# Designing a minibinder against a PilZ domain protein

The binder covers a patch of strands and loops on a PilZ domain-containing protein from Alphaproteobacteria. This surface mixes oily side chains with acidic ones, alongside backbone groups that can form hydrogen bonds.

Target sequence: MVSEGVRTVLSSMRKHNRRTMVQPAVLGIGSFDFECTAYDVSLGGIRIKADLPVERNASVYVQMRHRLRQNAKVVWAADGFMGLRFIDPPEKVKMGLGSLSNGLN

Starting binder, 80 residues: MITLEEFIKSRSLRNMRRSLRKALREDGSAEALREFLADVGAGFKAEGFELFKRYLRENYEELAELMTFGREEFLEIVAA

This is the structural model for those sequences.
């Protein structure tokens, strides 16, 4: 278990805060969609569960209902979850996430 | 690595099958299937993608109603 001091230092090194949620979403690979669920989001990335055997560095997009597509790269995958890093600048991500970006910096 | 039997029961197969069926309902051509396998295969780990292709080879009948082409061409595409 990581000590409280180590967690504080690691947290302070992050560029973006995160919002926890449970939202239906779509993961896109090429022109093909896969159902998934979004669990937390920041202006820099998103964590989803899709239960798919994706490669790290795969180019994908993610889209939540009534929002714009967000282009991303797969950074890690484990236990059916994957971490995606957005490849667009934070301002564009903020526009695409709409109200989900409230309070994110 | 999981076995084929574990894969068949998995949420991974369910998700991949649902996506393929959606794609074929929109375009049931042999070209659409080739594109699906090429795009998806490029984004997946080889072991998981090969398990999916093994499933497909044994389950043409579950997809046949969605395709404009027959078993022989289906098997040829999946084998490539």
């Amino acid at each position: 278990m990581v000590s409280e001091g180590v967690r504080t230092v690691l947290s302070s090194m992050r560029k973006h805060n995160r919002r926890t949620m449970v939202q239906p979403a779509v993961l896109g690979i090429g022109s093909f969609d896969f159902e998934c669920t979004a669990y937390d989001v920041s202006l820099g990335g998103i964590r989803i569960k899709a239960d798919l055997p994706v490669e790290r560095n795969a180019s994908v997009y993610v889209q939540m209902r009534h929002r714009l597509r967000q282009n991303a790269k797969v950074v890690w995958a484990a236990d059916g979850f994957m971490g995606l890093r957005f490849i667009d600048p934070p301002e564009k991500v903020k526009m695409g996430l709409g109200s989900l970006s409230n309070g994110l910096n | 690595m999981i076995t084929l039997e574990e894969f068949i029961k998995s949420r991974s197969l369910r998700n991949m099958r649902r996506s393929l069926r959606k794609a074929l309902r929109e375009d049931g051509s042999a070209e659409a299937l080739r594109e699906f396998l090429a795009d998806v295969g490029a984004g997946f780990k080889a072991e998981g993608f090969e398990l999916f292709k093994r499933y497909l080879r044994e389950n043409y009948e579950e997809l046949a109603e969605l395709m404009t082409f027959g078993r022989e061409e289906f098997l040829e595409i999946v084998a490539a």

The target's Ile29 and Phe32 through Glu35 lie in strands, while its Ala50 through Glu55 form a loop. The binder meets them with helix 2, helix 3 and the following loop. Each design below mutates the current lead, the best sequence so far, and is compared with it. All structures and outcomes are computed, and none has been confirmed by experiment.

1. Does Ser19Glu improve predicted binding? No, it is a large regression. In helix 2, the binder's Ser19 hydrogen-bonds to the backbone of target Asp33 and rests against target Phe34. With glutamate, no reliable binding arrangement emerges. The longer side chain probably fits poorly so close to the strand, and the starting design remains the lead.

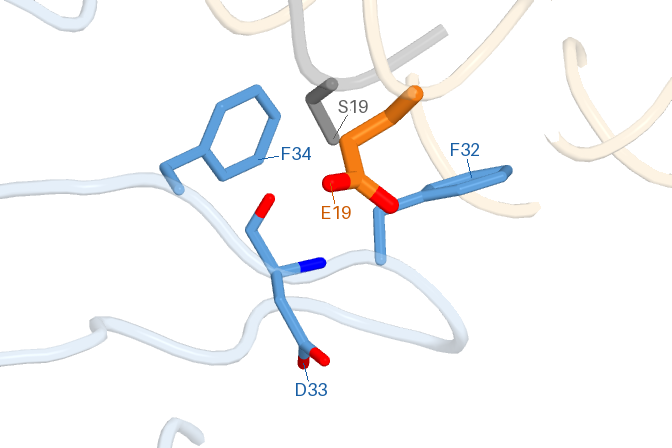
Ser19Glu near target Phe32, Asp33 and Phe34, with the old side chain gray, the new one orange and target residues blue. Dashes in these pictures mark polar contacts in a single prediction; only those that persist from model to model count as bonds in the text.

2. Is Val40Ile with Gly43Ala an improvement or a regression? A predicted improvement, and the new lead. In helix 3, Ile40 keeps valine's contact with target Phe34. Ala43 retains a backbone hydrogen bond to target Glu55 and adds packing against target Ile29, while binder Asp39 gains a hydrogen bond to the backbone of target Ser31. A little extra carbon plausibly fills out this oily patch, though neither mutation is tested alone.

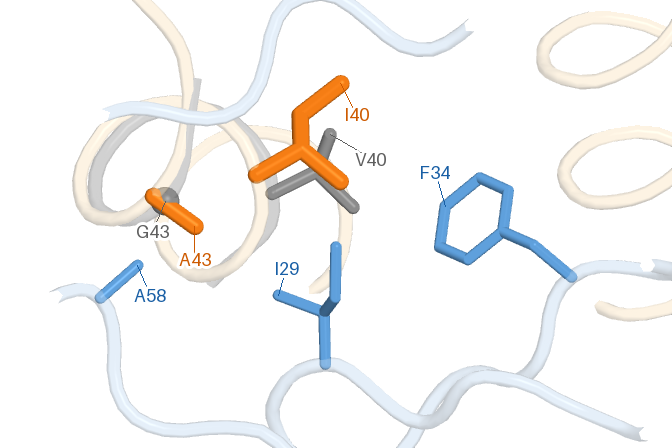
Gly43Ala and Val40Ile beside target Ile29, Phe34 and Ala58.

3. How would binding shift with Asn15Ala? It is predicted to weaken sharply. From helix 2, Asn15 bridges the target's strand and loop, hydrogen-bonding to the backbones of Glu35 and Ala50 and packing against Phe34 and Leu52. Alanine only grazes the latter pair and has no amide to make those bonds, which likely explains the loss.

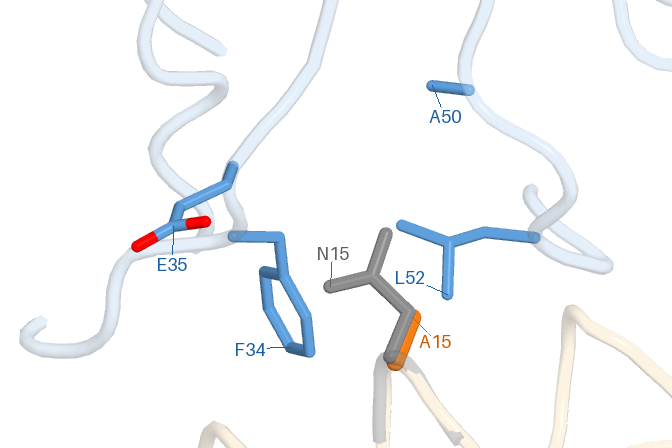
Asn15Ala among target Phe34, Glu35, Ala50 and Leu52.

4. True or false: Phe44Pro would boost affinity? False; predicted affinity falls steeply. Phe44 reaches from the binder's loop to target Ile29, Leu52, Pro53 and Val54, whereas the proline variant cannot be placed on the target with confidence. Proline removes the aromatic ring and restricts the backbone, and either change could be responsible.

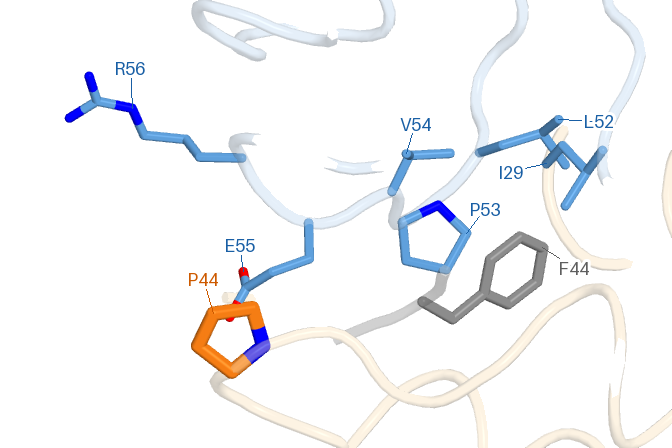
Phe44Pro laid onto the earlier design's pose, near target Ile29, Leu52, Pro53 and Val54.

5. Does combining Met16Leu, Ser19Lys and Glu35Ile enhance affinity over the current lead? No, modelled affinity is greatly diminished. In the lead, binder Met16 touches target Pro53, Ser19 bonds to the target strand, and the binder's own Glu35, in helix 3, contacts target Ser31 and Phe32. The variant has no dependable docked structure. Losing the serine is a reasonable suspect given design 1, but the effects cannot be separated.

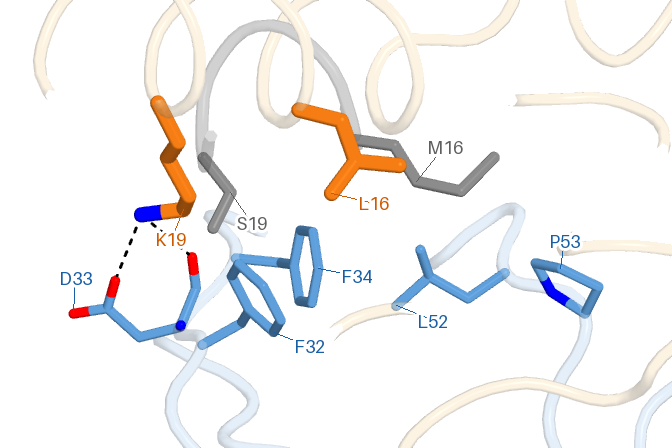
Ser19Lys and Met16Leu with target Phe32, Asp33, Phe34, Leu52 and Pro53.

6. Does Ile8Lys improve binding? Yes, the predicted improvement is large, and this becomes the current lead. Position 8 lies in the binder's helix 1, where neither residue makes steady contact with the target. Elsewhere, binder Ala43 loses its packing against target Ile29. The contacts do not explain this gain.

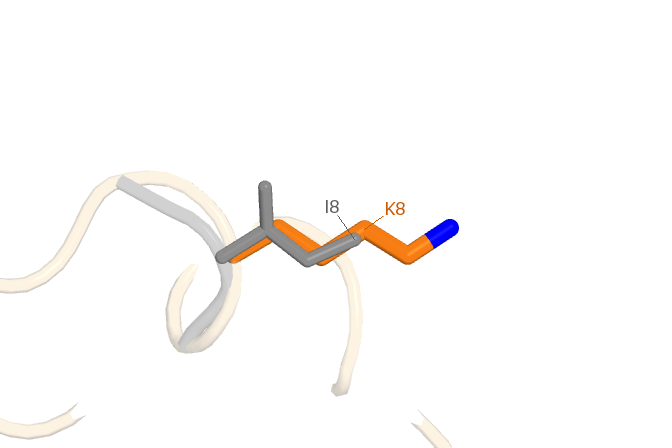
Ile8Lys, with no target residue close enough to be drawn.

7. Is Ser19Arg an improvement or a regression? A large predicted regression. Arginine replaces the small hydroxyl side chain beside target Asp33 and Phe34, and no convincing complex forms in the model. Both negative and positive replacements have now fared badly, suggesting that size and the backbone hydrogen bond matter more than charge.

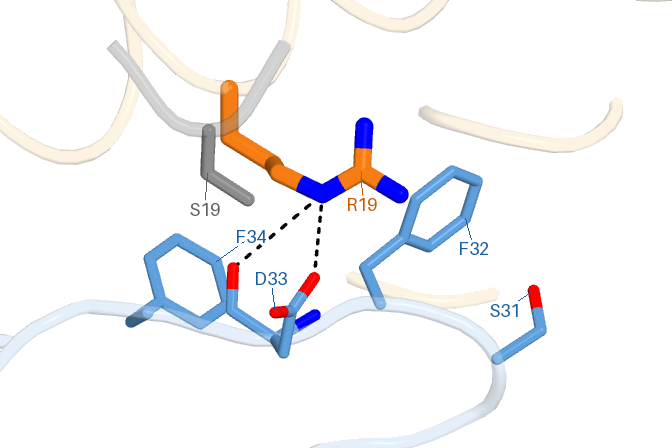
Ser19Arg beside target Ser31, Phe32, Asp33 and Phe34.

8. How would binding shift with Ser19Glu and Gly48Trp together? It is expected to weaken greatly. Trp48, in helix 4, leans on target Pro53, which glycine hardly reaches. Glu19 still touches target Phe34, but loses the bond to target Asp33 and sits near the like charge of target Glu35. Binder Asn15 also trades its bond to that glutamate's backbone for one to target Asp51, and leaves target Phe34 and Leu52. The added packing apparently cannot compensate.

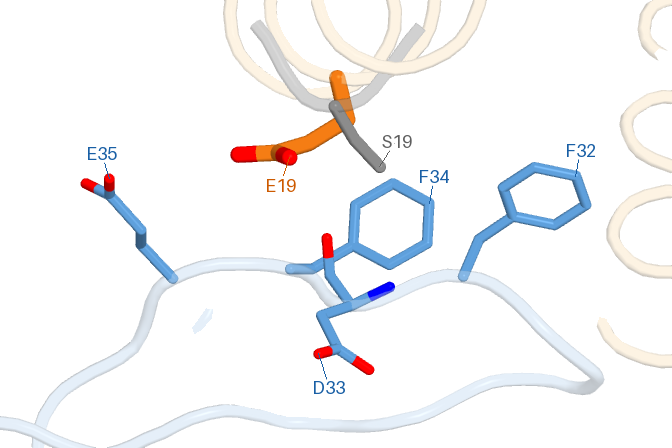
Ser19Glu with target Phe32, Asp33, Phe34 and Glu35.

9. True or false: Phe36Ile would raise affinity? False; computed affinity drops a long way. In helix 3, Phe36 contacts both target Phe32 and Phe34, while isoleucine reaches only Phe32. Helix 2 picks up contacts with those rings, but its Asn15 loses hold of target Ala50 and Leu52. The broad aromatic side chain may help keep both helices seated.

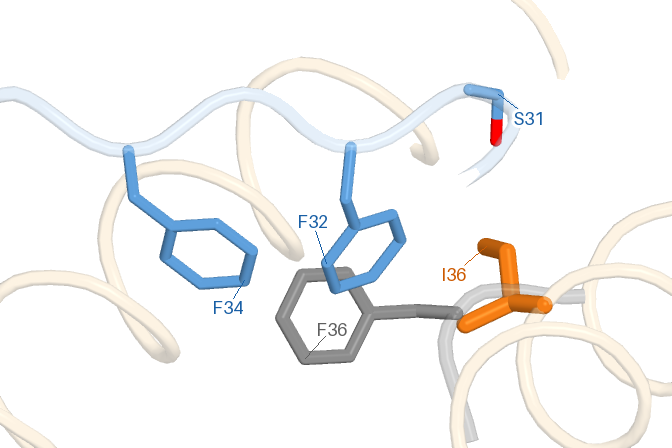
Phe36Ile near target Ser31, Phe32 and Phe34.

10. Does Phe36Val show enhanced affinity over the current lead? No, it is much diminished in the prediction. Valine likewise keeps target Phe32 and loses Phe34. Other binder residues gather around Phe32, yet binder Asn15 loses its backbone bonds to target Glu35 and Ala50. Being hydrophobic seems insufficient at position 36.

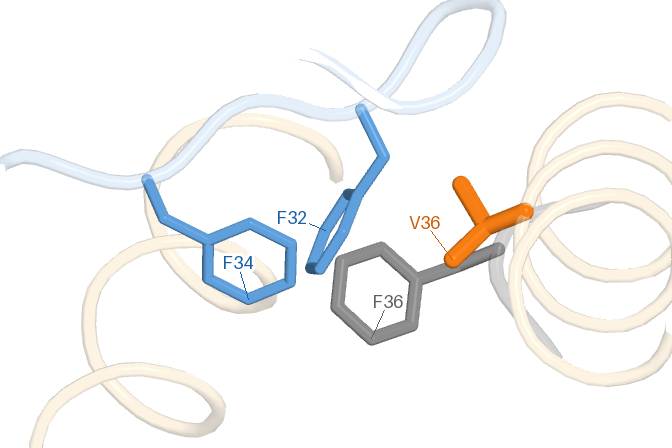
Phe36Val next to target Phe32 and Phe34.

11. Do Glu35Leu, Phe36Leu and Gly48Arg together improve binding? No, they are a predicted regression. Binder position 35 loses steady contact with the target, Leu36 meets target Ser31 and Phe32 but not Phe34, and Arg48 rests on target Pro53. Other packing around target Phe32 is reshuffled. This fits a preference for phenylalanine at 36, although the other mutations may contribute.

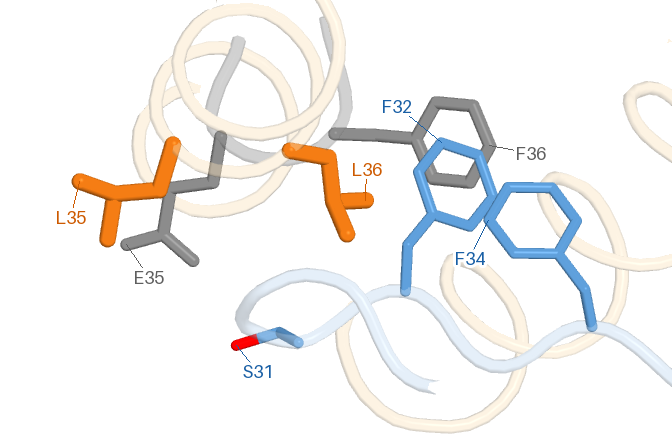
Phe36Leu and Glu35Leu beside target Ser31, Phe32 and Phe34.

12. Is the combination of Phe36Val, Asp39Glu and Phe44Leu an improvement or a regression? A regression in modelled binding. Val36 loses target Phe34, and Glu39 keeps target Gly30 and Ser31 but leaves Phe32. Leu44 touches target Leu52 and Pro53, where phenylalanine covers Phe34, Pro53 and Val54. The binder shifts and its Asn15 loses the bridging hydrogen bonds, perhaps because smaller side chains let it settle differently.

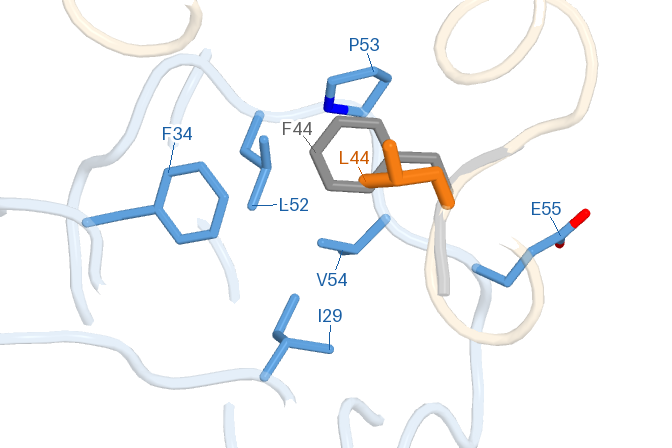
Phe44Leu among target Ile29, Phe34, Leu52, Pro53 and Val54.

13. How would binding shift with Ser12Ile? The prediction is a severe weakening. Ser12, in helix 2, hydrogen-bonds to the backbone of target Asp51. Isoleucine packs against target Asp51 and Pro53 instead, while binder Met16 loses that proline and binder Phe44 loses target Phe34. Oily bulk appears a poor substitute for the small polar contact.

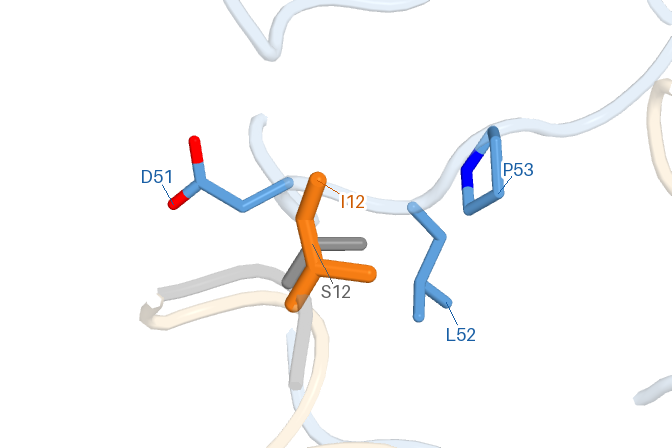
Ser12Ile beside target Asp51, Leu52 and Pro53.

14. True or false: Leu4Tyr, Glu35His and Asp39Thr would together boost affinity? True; predicted affinity rises, and all three carry forward. Position 4, in helix 1, has no steady target contact before or after, and His35 keeps the contact with target Phe32. Thr39 also stays on Phe32, giving up target Gly30 and Ser31 for Ile29, which binder Ala43 touches again. Binder Phe36 loses target Phe34, so that contact is evidently dispensable here. Shedding acidic groups beside an oily patch may help, but no single mutation can take the credit.

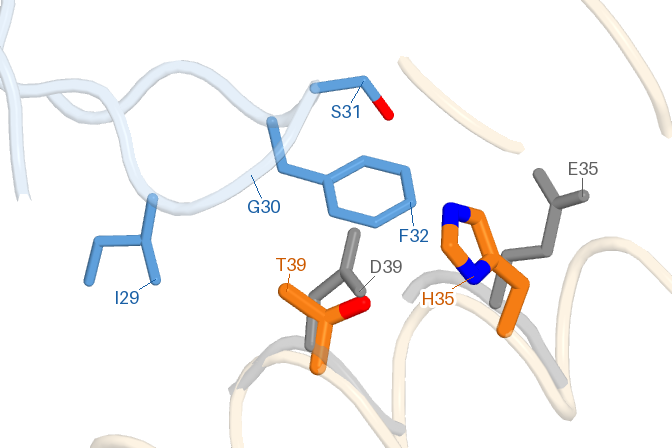
Asp39Thr and Glu35His near target Ile29, Gly30, Ser31 and Phe32.

15. Does the design with Met16Trp, Arg18Ser and Lys45Ala show enhanced affinity? No, computed affinity is far lower. Trp16 adds target Phe34 to methionine's contacts with Leu52 and Pro53. However, Ser18 in helix 2 gives up arginine's salt bridge to target Glu35. In the loop, Ala45 keeps its backbone bond to target Pro53 but loses lysine's packing against Pro53 and Glu55. Removing long, positive side chains from this acidic surface may be costly, though tryptophan could share the blame.

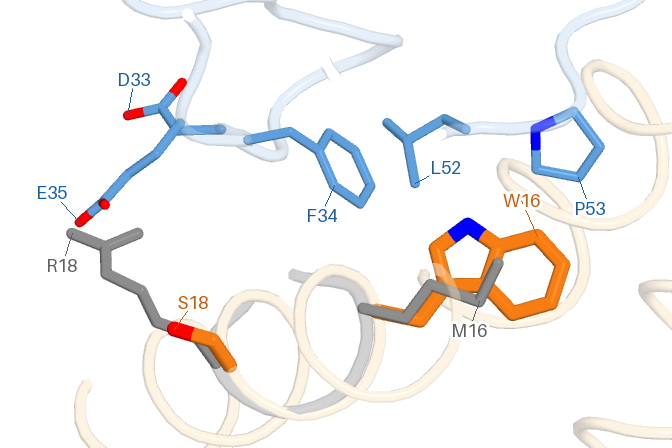
Met16Trp and Arg18Ser with target Asp33, Phe34, Glu35, Leu52 and Pro53.

16. Does Phe44Ile improve binding? No, it is a large predicted regression. Isoleucine retains target Pro53 and Val54 but misses Phe34, and binder Met16 loses target Leu52 and Pro53. As the proline and leucine designs also suggest, spanning the target's strand and loop probably takes the reach of the aromatic ring.

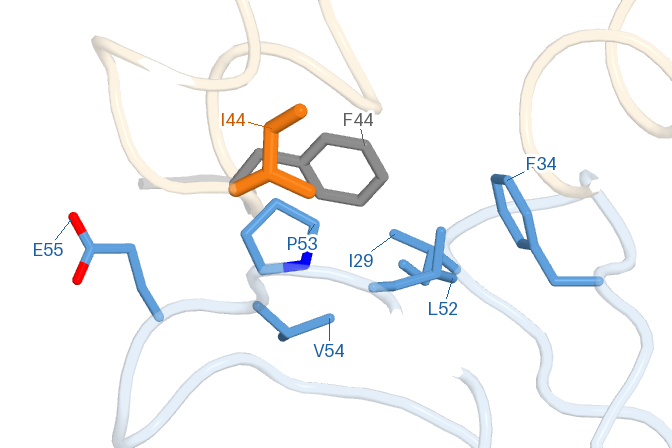
Phe44Ile among target Ile29, Phe34, Leu52, Pro53 and Val54.

17. Are Ser12Arg, Ser19Phe and Lys45Tyr together an improvement or a regression? A predicted regression. Arg12 touches target Pro53, Phe19 spreads across target Ile29, Phe32, Asp33, Phe34 and Leu52, and Tyr45 preserves lysine's contacts. But the serines' bonds to the target backbone disappear, as does the bond from binder Asn15 to target Glu35. Broader packing seems not to repay the lost hydrogen bonds.

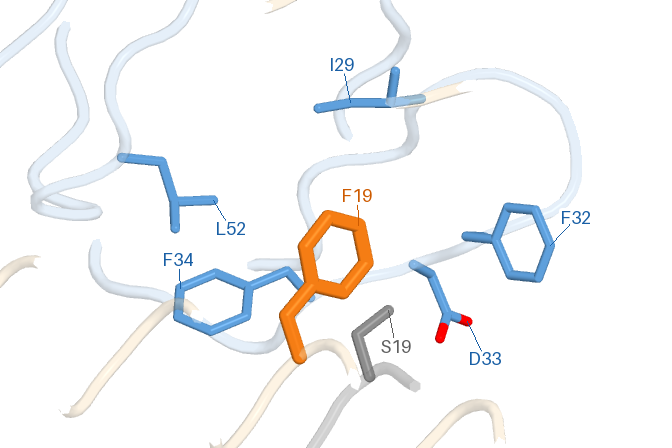
Ser19Phe with target Ile29, Phe32, Asp33, Phe34 and Leu52.

The best overall is design 14, which carries Leu4Tyr, Ile8Lys, Glu35His, Asp39Thr, Val40Ile and Gly43Ala. It is predicted to bind far better than the start, with a confidently modelled interface.

Final sequence: MITYEEFKKSRSLRNMRRSLRKALREDGSAEALRHFLATIGAAFKAEGFELFKRYLRENYEELAELMTFGREEFLEIVAA

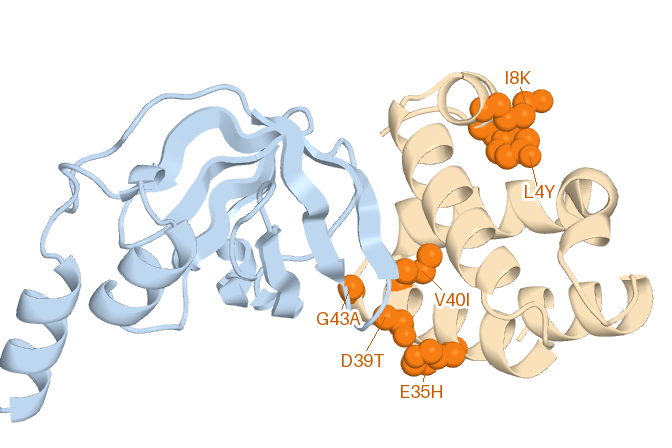
The final complex, with the target pale blue, the binder pale orange and side chains that differ from the start as orange spheres.

Along the binder's helix 2, the predictions favor compact polar residues that hydrogen-bond to the target's backbone: Ser12 to Asp51, Asn15 to Glu35 and Ala50, and Ser19 to Asp33. Nearby, binder Met16 covers target Leu52 and Pro53, while binder Arg18 and Lys22 form salt bridges with target Glu35 and Asp33, though none of these three is tested alone.

Over the oily patch, they favor aromatic rings, with binder Phe36 against target Phe32 and binder Phe44 across target Phe34, Pro53 and Val54. Around these, the binder's His35, Thr39, Ile40 and Ala43 do well in combination, and its positions 43 and 45 pair backbone to backbone with the target loop. Binder Lys8 is also favored, for reasons the contacts leave open. The changes to avoid, by these predictions, are enlarging the serines at 12 and 19, stripping the amide from Asn15 and replacing either phenylalanine with a smaller aliphatic residue, even when new contacts appear in exchange.